# Swapping side chains on a minibinder for a PepSY domain

The target is a PepSY domain-containing protein from Chromatiaceae.

Target sequence: MADINAPTEVLSIKAPMGEVLEVANAHFKLQGFEVTGYDIILMTSEDTWIVYYQPFDHPRGQRGSADKKSYTVEVDKITNKVISAYYAR

Starting minibinder: MEKFTLKLEGLTFDVELDFDNPTLNVTLEDSGDTHGVKRAKRMVDGKPYLAVALFVEKDGTKYAVEFFLEKDDDGNPIFIIRLYADVEFDD

This is the structural model for those sequences.
Amino acid sequence: MADINAPTEVLSIKAPMGEVLEVANAHFKLQGFEVTGYDIILMTSEDTWIVYYQPFDHPRGQRGSADKKSYTVEVDKITNKVISAYYAR
Amino acid sequence: MEKFTLKLEGLTFDVELDFDNPTLNVTLEDSGDTHGVKRAKRMVDGKPYLAVALFVEKDGTKYAVEFFLEKDDDGNPIFIIRLYADVEFDD
Repeated sequence: MADINAPTEVLSIKAPMGEVLEVANAHFKLQGFEVTGYDIILMTSEDTWIVYYQPFDHPRGQRGSADKKSYTVEVDKITNKVISAYYAR
Repeated sequence: MEKFTLKLEGLTFDVELDFDNPTLNVTLEDSGDTHGVKRAKRMVDGKPYLAVALFVEKDGTKYAVEFFLEKDDDGNPIFIIRLYADVEFDD
């Protein structure tokens, strides 16, 4: 069995949460969105990070929200790459 | 315990969090001036909710940045960031 298996470094190849958020935010901005005006919600899944962008109303003296939709970006925990992105209903 | 940096809108935050021994600490790195920090901790249905709000200024722009550490109904960890620009700093 040819096992290069020094799995001692496996933890070092997982992306830290900050890098996941930067990758997801870069994708979000590339779609033409601005991060101001959204809650950025980081959730974990078995093999992916889920970054959910939920629009919020202005904190004070608010007008009704613009017709904005929620957006989801899924980032692979090993490669730190966006593997799925879609609008929430 | 997780420790990482997070960059938002030219601001760099040092974040330290733990979902299980609930801990949330956030400080601004060398990217602006911190004018204030507010913290809250509460229990909702036996689940801890931690919040940290930083009031920071960079290049004349004033921000409020809110961080939340929560769990969903299944106990899965949730981390939330909300960034406001062009705010006023009130006490």

Every structure and outcome here comes from computed predictions, with no affinity measured.

## 1. F79L and Y84E

The binder's F79 rests against target L21 and L42 and hydrogen-bonds to L42, backbone to backbone. On the same strand, Y84 touches target F56.

With both swaps in place, predicted binding rises, and this variant becomes the current lead. L79 keeps its hold on L42 but lets go of L21, while E84 still meets F56. Leucine may fit this greasy spot more comfortably, though either swap could be responsible.

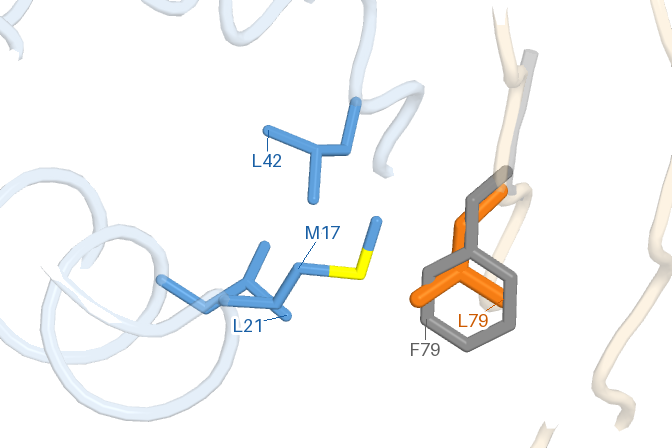
F79L beside target M17, L21 and L42, with the old side chain gray, the new one orange and target residues blue. The close-ups each come from a single predicted structure, whose polar contacts are dashed; some don't hold up in repeat predictions, and the text doesn't count them.

## 2. F4V, L8A, L79R and I80V

On the binder's first strand, F4 covers target M17 and G18, and L8 grazes N25 and I40. L79 contacts target L42, and I80 lies against D39 and I41.

The computed binding outlook is strongly negative, so the lead stays. No reliable docked arrangement emerges. Arginine's charge among hydrophobic residues is a plausible culprit, but the other swaps also remove nonpolar bulk.

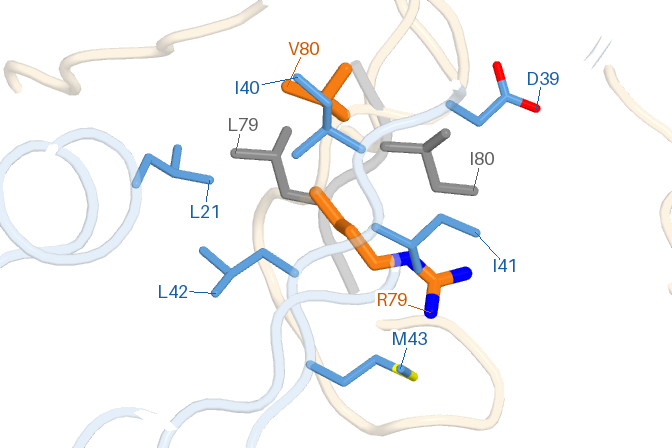
L79R and I80V laid onto the earlier design's pose, near target L21 and D39 through M43.

## 3. F19T and I78V

The binder's F19 reaches from a loop to target M17, while I78 sits against target M43.

With these swaps, the binder is expected to bind about as before, and neither is kept. V78 still meets M43, but T19 has no lasting contact. The binder's P77 and L79 also stop pressing on target T44 and L42. The ring at 19 looks dispensable, and valine seems sufficient at 78.

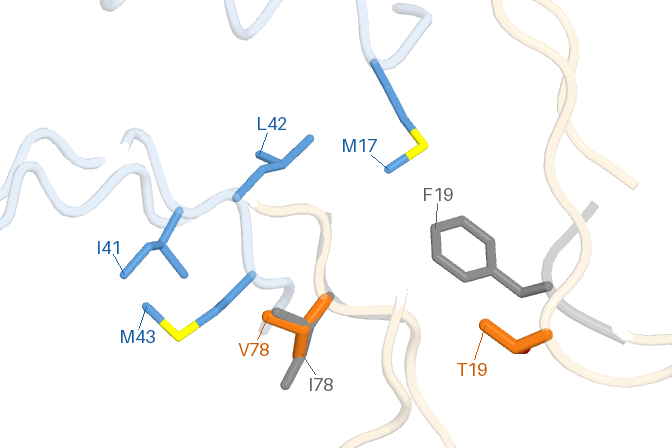
I78V and F19T with target M17, I41, L42 and M43.

## 4. K7Y, E9M, R82K and E84M

The binder's K7 skims target E22 and N25. Its E9 forms a salt bridge with target K29 and touches V35, R82 bridges to D39 and touches F56, and E84 also meets F56.

With all four in place, predicted binding falls sharply. Y7 only brushes E22, while M9 and M84 retain V35 and F56. The salt bridges disappear, and binder I80 loses D39. K82 still touches D39 but leaves F56, hinting that positive charge alone cannot replace arginine's long, flat-tipped side chain.

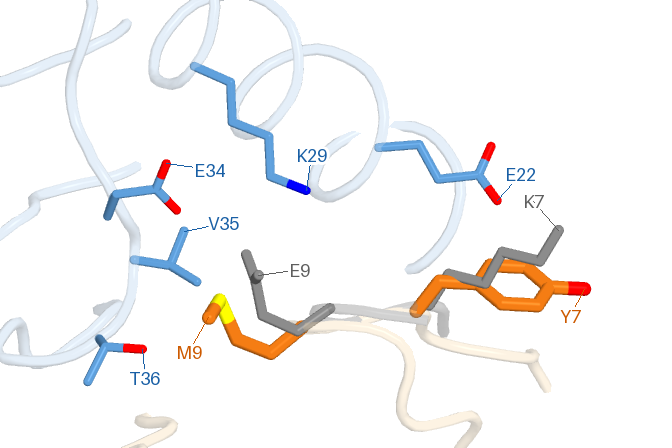
E9M and K7Y near target E22, K29, V35 and T36.

## 5. F4M, L8I, L17Y and R82G

The binder's F4 and L17 both lean on target M17, with F4 also covering G18. L8 is only lightly engaged, and R82 holds target D39 and F56.

The modelled outlook for binding is much poorer. I8 gains target V35, but M4 loses G18, Y17 hardly reaches M17, and binder F19, P77 and L79 shed packing contacts. Glycine at 82 removes the salt bridge and favors strand structure poorly, which could explain part of the drop.

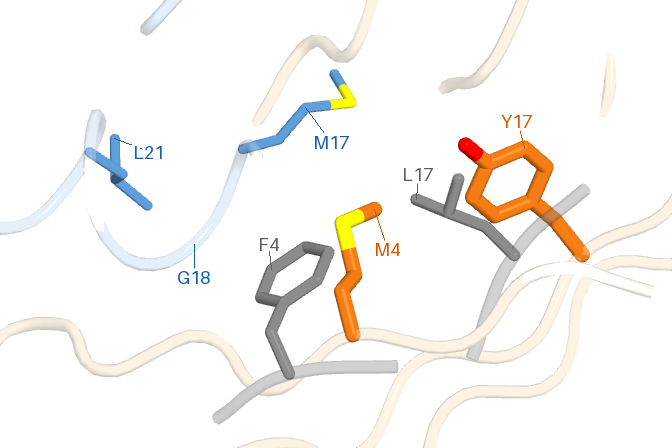
F4M and L17Y beside target M17, G18 and L21.

## 6. F4Q, L79F, I81A and E84F

The binder's F4 lies over target M17 and G18. L79 and I81 pair through their backbones with target L42 and I40, and E84 touches F56.

This variant is expected to bind far less avidly. Q4 hydrogen-bonds to the backbone of target A15, M17 and G18, F79 takes up M17 as binder F19 loses it, and F84 stays on F56. The strand pairing survives. The new polar bonds may not repay the hydrophobic surface removed at 4 and 81.

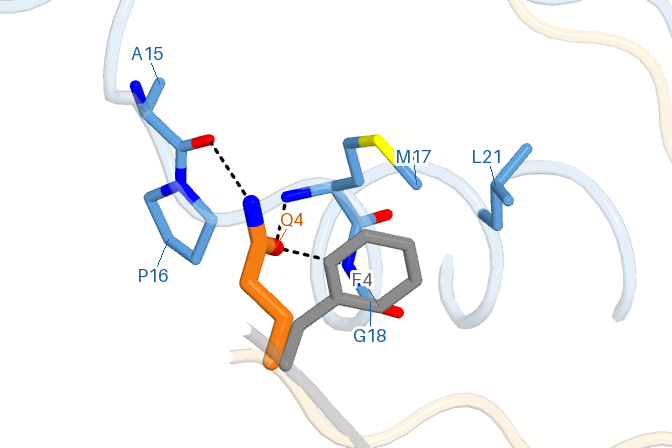
F4Q next to target A15, P16, M17, G18 and L21.

## 7. F4S, P77M, L79W and R82N

Here the binder's F4 touches target M17 and G18, P77 touches T44, L79 pairs with L42, and R82 bridges to D39.

With these swaps in place, modelled binding falls. S4 hydrogen-bonds to the G18 backbone, M77 merely grazes L42, and W79 spans M17 and L42. N82 keeps F56 but offers D39 only a neutral hydrogen bond. Losing both the ring at 4 and the charge at 82 may outweigh tryptophan's extra reach.

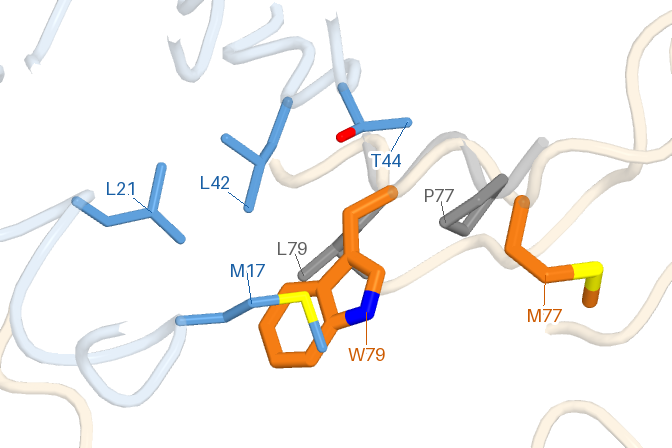
L79W and P77M among target M17, L21, L42 and T44.

## 8. P77I and I80V

The binder's P77 nestles against target T44, and I80 lies across D39 and I41.

The predicted binding outlook is negative. V80 keeps the same partners, while I77 only skims target M17 and L42 through T44. Proline's rigid ring may help shape this end of the strand, although the shorter side chain at 80 could also matter.

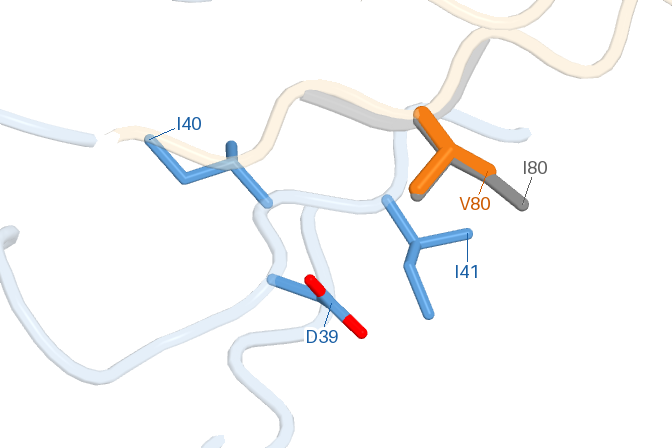
I80V beside target D39, I40 and I41.

## 9. N76Q and L79K

The binder's N76 just reaches target T44, while L79 meets L42 through both side chain and backbone.

With this pair, the binder is expected to bind much less avidly. The prediction settles on no dependable complex. Since N76Q is a mild change at a marginal contact, suspicion falls on lysine, whose charge would be costly to bury here.

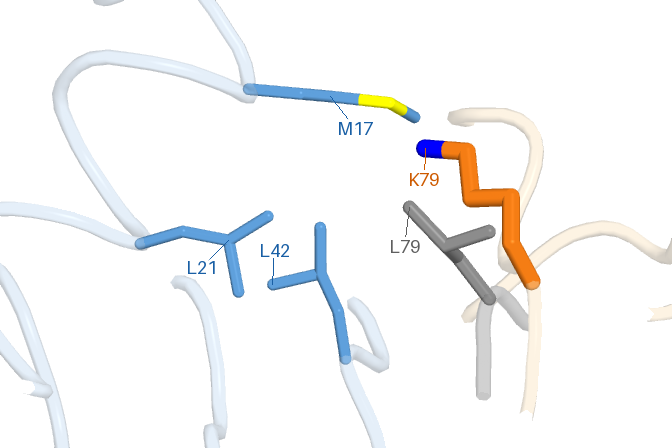
L79K laid onto the earlier design's pose, near target M17, L21 and L42.

## 10. F4H and L79R

The binder's F4 covers target M17 and G18 at the start of a helix, and L79 rests on L42 in the target's strand.

With both in place, predicted binding falls steeply, and again no trustworthy pose appears. Every variant with a positive charge at 79 has now had this result, despite different accompanying swaps. That suggests the site needs a nonpolar residue, though the more polar ring at 4 may contribute.

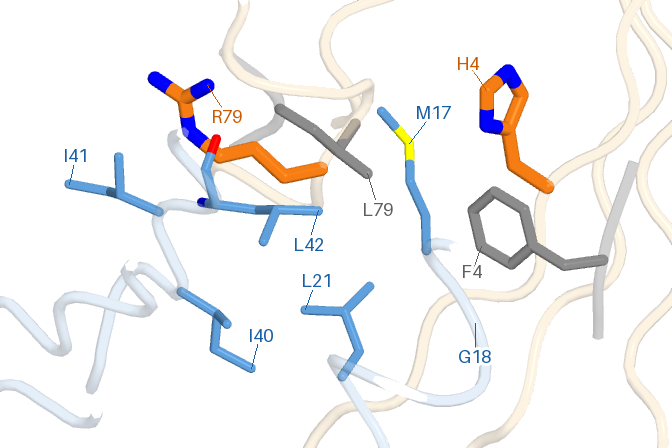
L79R and F4H laid onto the earlier design's pose, near target M17, G18, L21 and L42.

## 11. E9S, N76L, L79Y and I81L

The binder's E9 engages target K29 and V35, and N76 brushes T44. L79 and I81 pair with target L42 and I40.

The computed outlook for binding is decidedly negative. S9 loses the salt bridge, L76 makes no stable contact, and binder F19 leaves target M17. Yet Y79 adds M17, L81 adds packing on I40, and the backbone bonds persist. The contacts do not readily explain so large a drop.

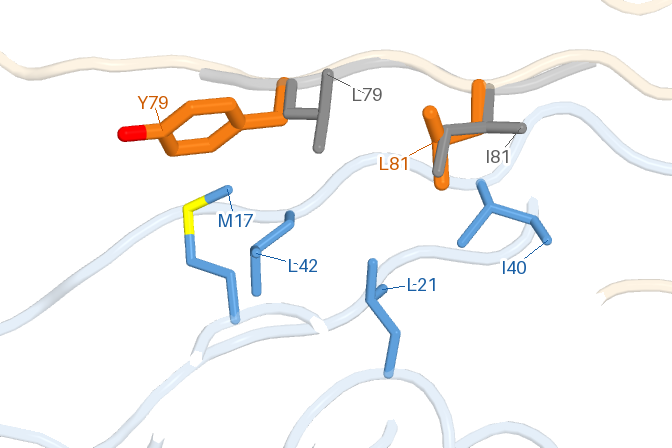
L79Y and I81L with target M17, L21, I40 and L42.

## 12. F4L, L6Q, P77Y and I80R

The binder's F4 and L6 face the target helix, touching M17 and G18, and L21, respectively. P77 meets target T44, and I80 meets D39 and I41.

This variant is predicted to bind much less avidly. R80 adds a salt bridge to D39 and a hydrogen bond to target Q54, while L4 and Q6 keep their partners. However, Y77 loses T44 and binder L17 leaves target M17. Polar glutamine against L21, or the missing proline, may cost more than the new bonds supply.

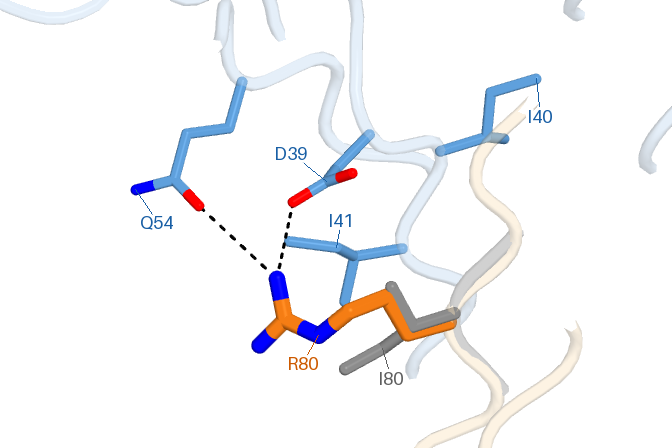
I80R near target D39, I40, I41 and Q54.

## 13. E9R and L17A

The binder's E9 forms its salt bridge with target K29 and touches V35. Binder L17 rests on target M17.

With these swaps in place, predicted binding stays roughly level, and the lead is unchanged. R9 hydrogen-bonds to target T36 instead, A17 loses touch with the target, and binder I80 slips off D39. Even a charge reversal is tolerated at 9, so the K29 bridge probably contributes little.

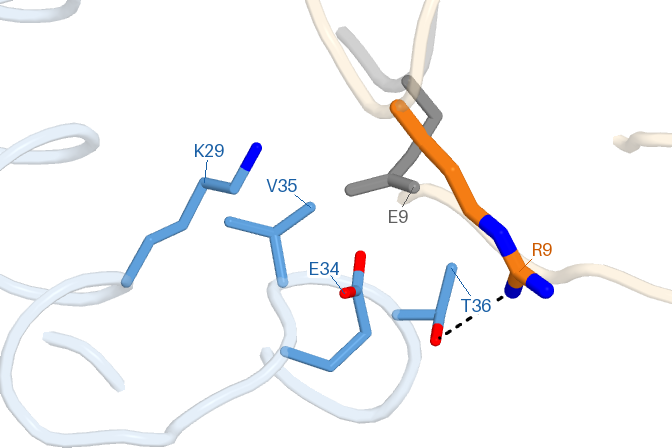
E9R near target K29, E34, V35 and T36.

## 14. F19E, T23D, K58D and A85K

The binder's F19 touches target M17, and A85 grazes T36. T23 and K58 have no regular partners on the target.

The modelled binding outlook is about neutral, and the swaps are not carried forward. E19, D23 and D58 make no sustained contact, and K85 still grazes T36. Binder E9 trades K29 for T36, and P77 leaves T44. These charges are probably tolerated because they sit outside the core interface.

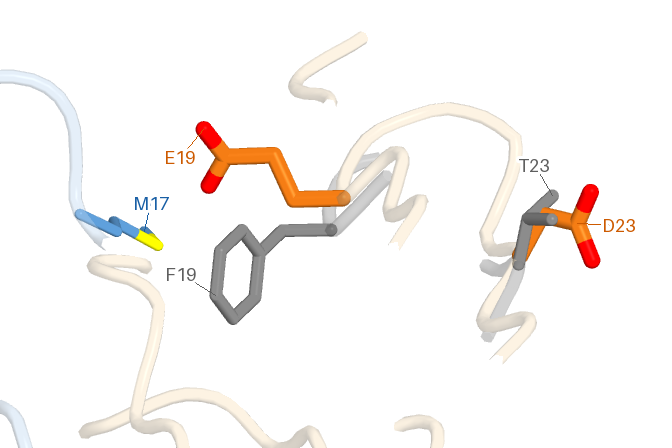
F19E and T23D shown with target M17.

## 15. L17N and L79A

The binder's L17 leans on target M17, and L79 presses against L42 while pairing with its backbone.

With these swaps, the binder is predicted to bind less avidly. A79 keeps only the backbone bond, N17 disengages, and binder F19 and P77 lose target M17 and T44. Since alanine at 17 was tolerated, the likelier problem is too little side chain at 79, though asparagine could also unsettle its own strand.

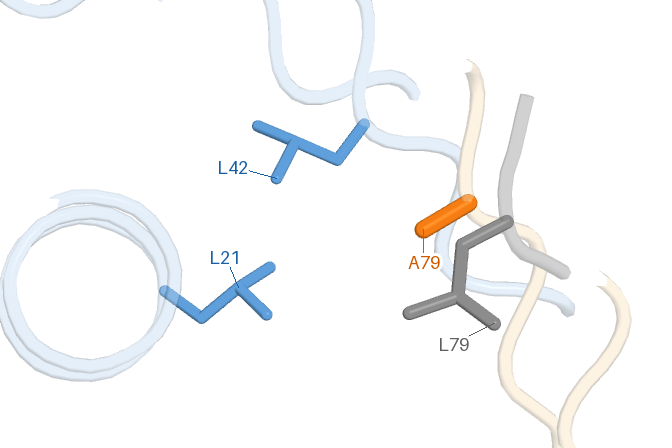
L79A beside target L21 and L42.

## 16. M1P, E9A, F19T and E70T

The binder's M1 and E70 make no consistent target contact. E9 engages target K29 and V35, and F19 touches M17.

With all four in place, predicted binding rises, making this the current lead. A9 only brushes V35 and T36, and the other new residues stay clear of the target. Binder E2 now lies against target A15 and P16 and gains a hydrogen bond to the M17 backbone. Meanwhile, binder F4 and L17 release M17, and P77 leaves T44.

Proline next door may help position E2 at the start of the helix, where exposed backbone NH groups welcome a negative charge. No variant isolates that effect.

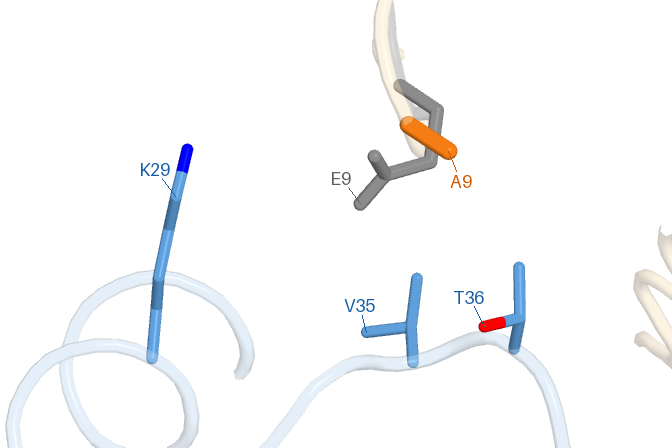
E9A near target K29, V35 and T36.

## 17. E2R and V87A

The binder's E2 sits against target A15, P16 and M17 and hydrogen-bonds to the backbone of M17 and G18. V87, in a loop, has no stable target contact.

The computed binding outlook is negative, so the lead holds. R2 only skims target M17 and W49, and A87 remains uninvolved. Binder F4 and L17 return to M17, but F4 loses A15 and L21, and L8 loses V35. Arginine cannot accept hydrogen bonds as glutamate does, so the lost helix cap is the probable cause.

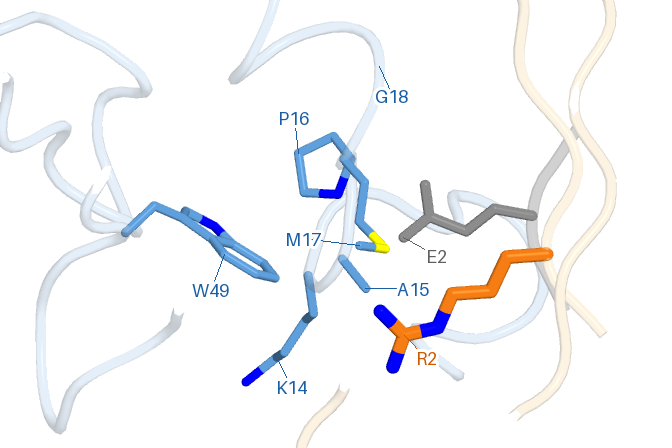
E2R beside target K14 through G18 and W49.

## 18. F55Y and F68A

The binder's F55 and F68 sit on strands with no enduring contact to the target.

With these swaps, the binder is expected to bind much as before, and they are not kept. Neither new residue engages the target, though binder P77 loses target M17. Distance from the interface probably explains the level result, which says little about the fold's stability.

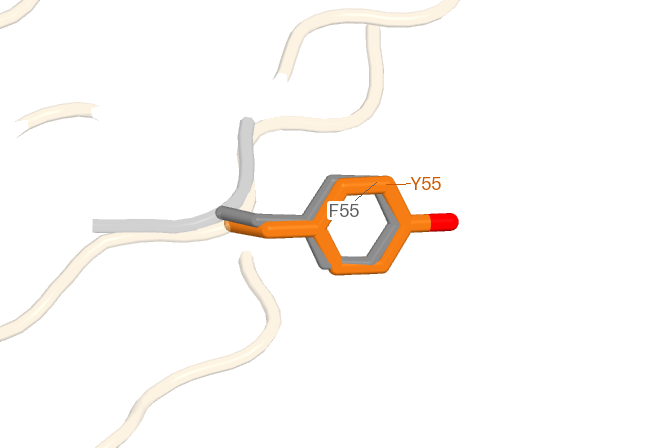
F55Y, with no target residue close enough to be drawn.

## What this target wants

The best design is variant 16, which carries M1P, E9A, F19T, E70T, F79L and Y84E. It has a confidently modelled interface and is predicted to bind far better than the start.

Final sequence: PEKFTLKLAGLTFDVELDTDNPTLNVTLEDSGDTHGVKRAKRMVDGKPYLAVALFVEKDGTKYAVEFFLTKDDDGNPILIIRLEADVEFDD

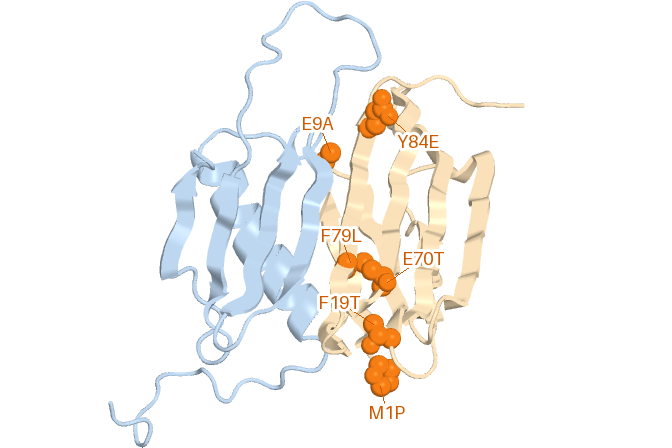
The final complex, with the target pale blue, the binder pale orange and side chains that differ from the start as orange spheres.

The predictions favor a binder strand that pairs with the target's own, joining the backbones of binder 79 and 81 to target L42 and I40. They prefer a medium hydrophobic side chain at 79, with leucine faring best. Isoleucine at 80 and 81 covers target I41 and L21, while isoleucine or valine at 78 serves M43. Proline at 77 sits by target M17 and W49, and arginine at 82 reaches both D39 and F56.

Against the target helix, they favor glutamate at 2 to cap the backbone, phenylalanine at 4 over A15, G18 and L21, and leucine at 6 against L21. Binder positions 9, 17 and 19 are more forgiving.

Above all, the predictions argue against positive charge at 79. They also discourage arginine at 2 and replacing F4, P77 or R82, although these swaps always came with others. Extra polar bonds never rescued a variant that also gave up such core residues.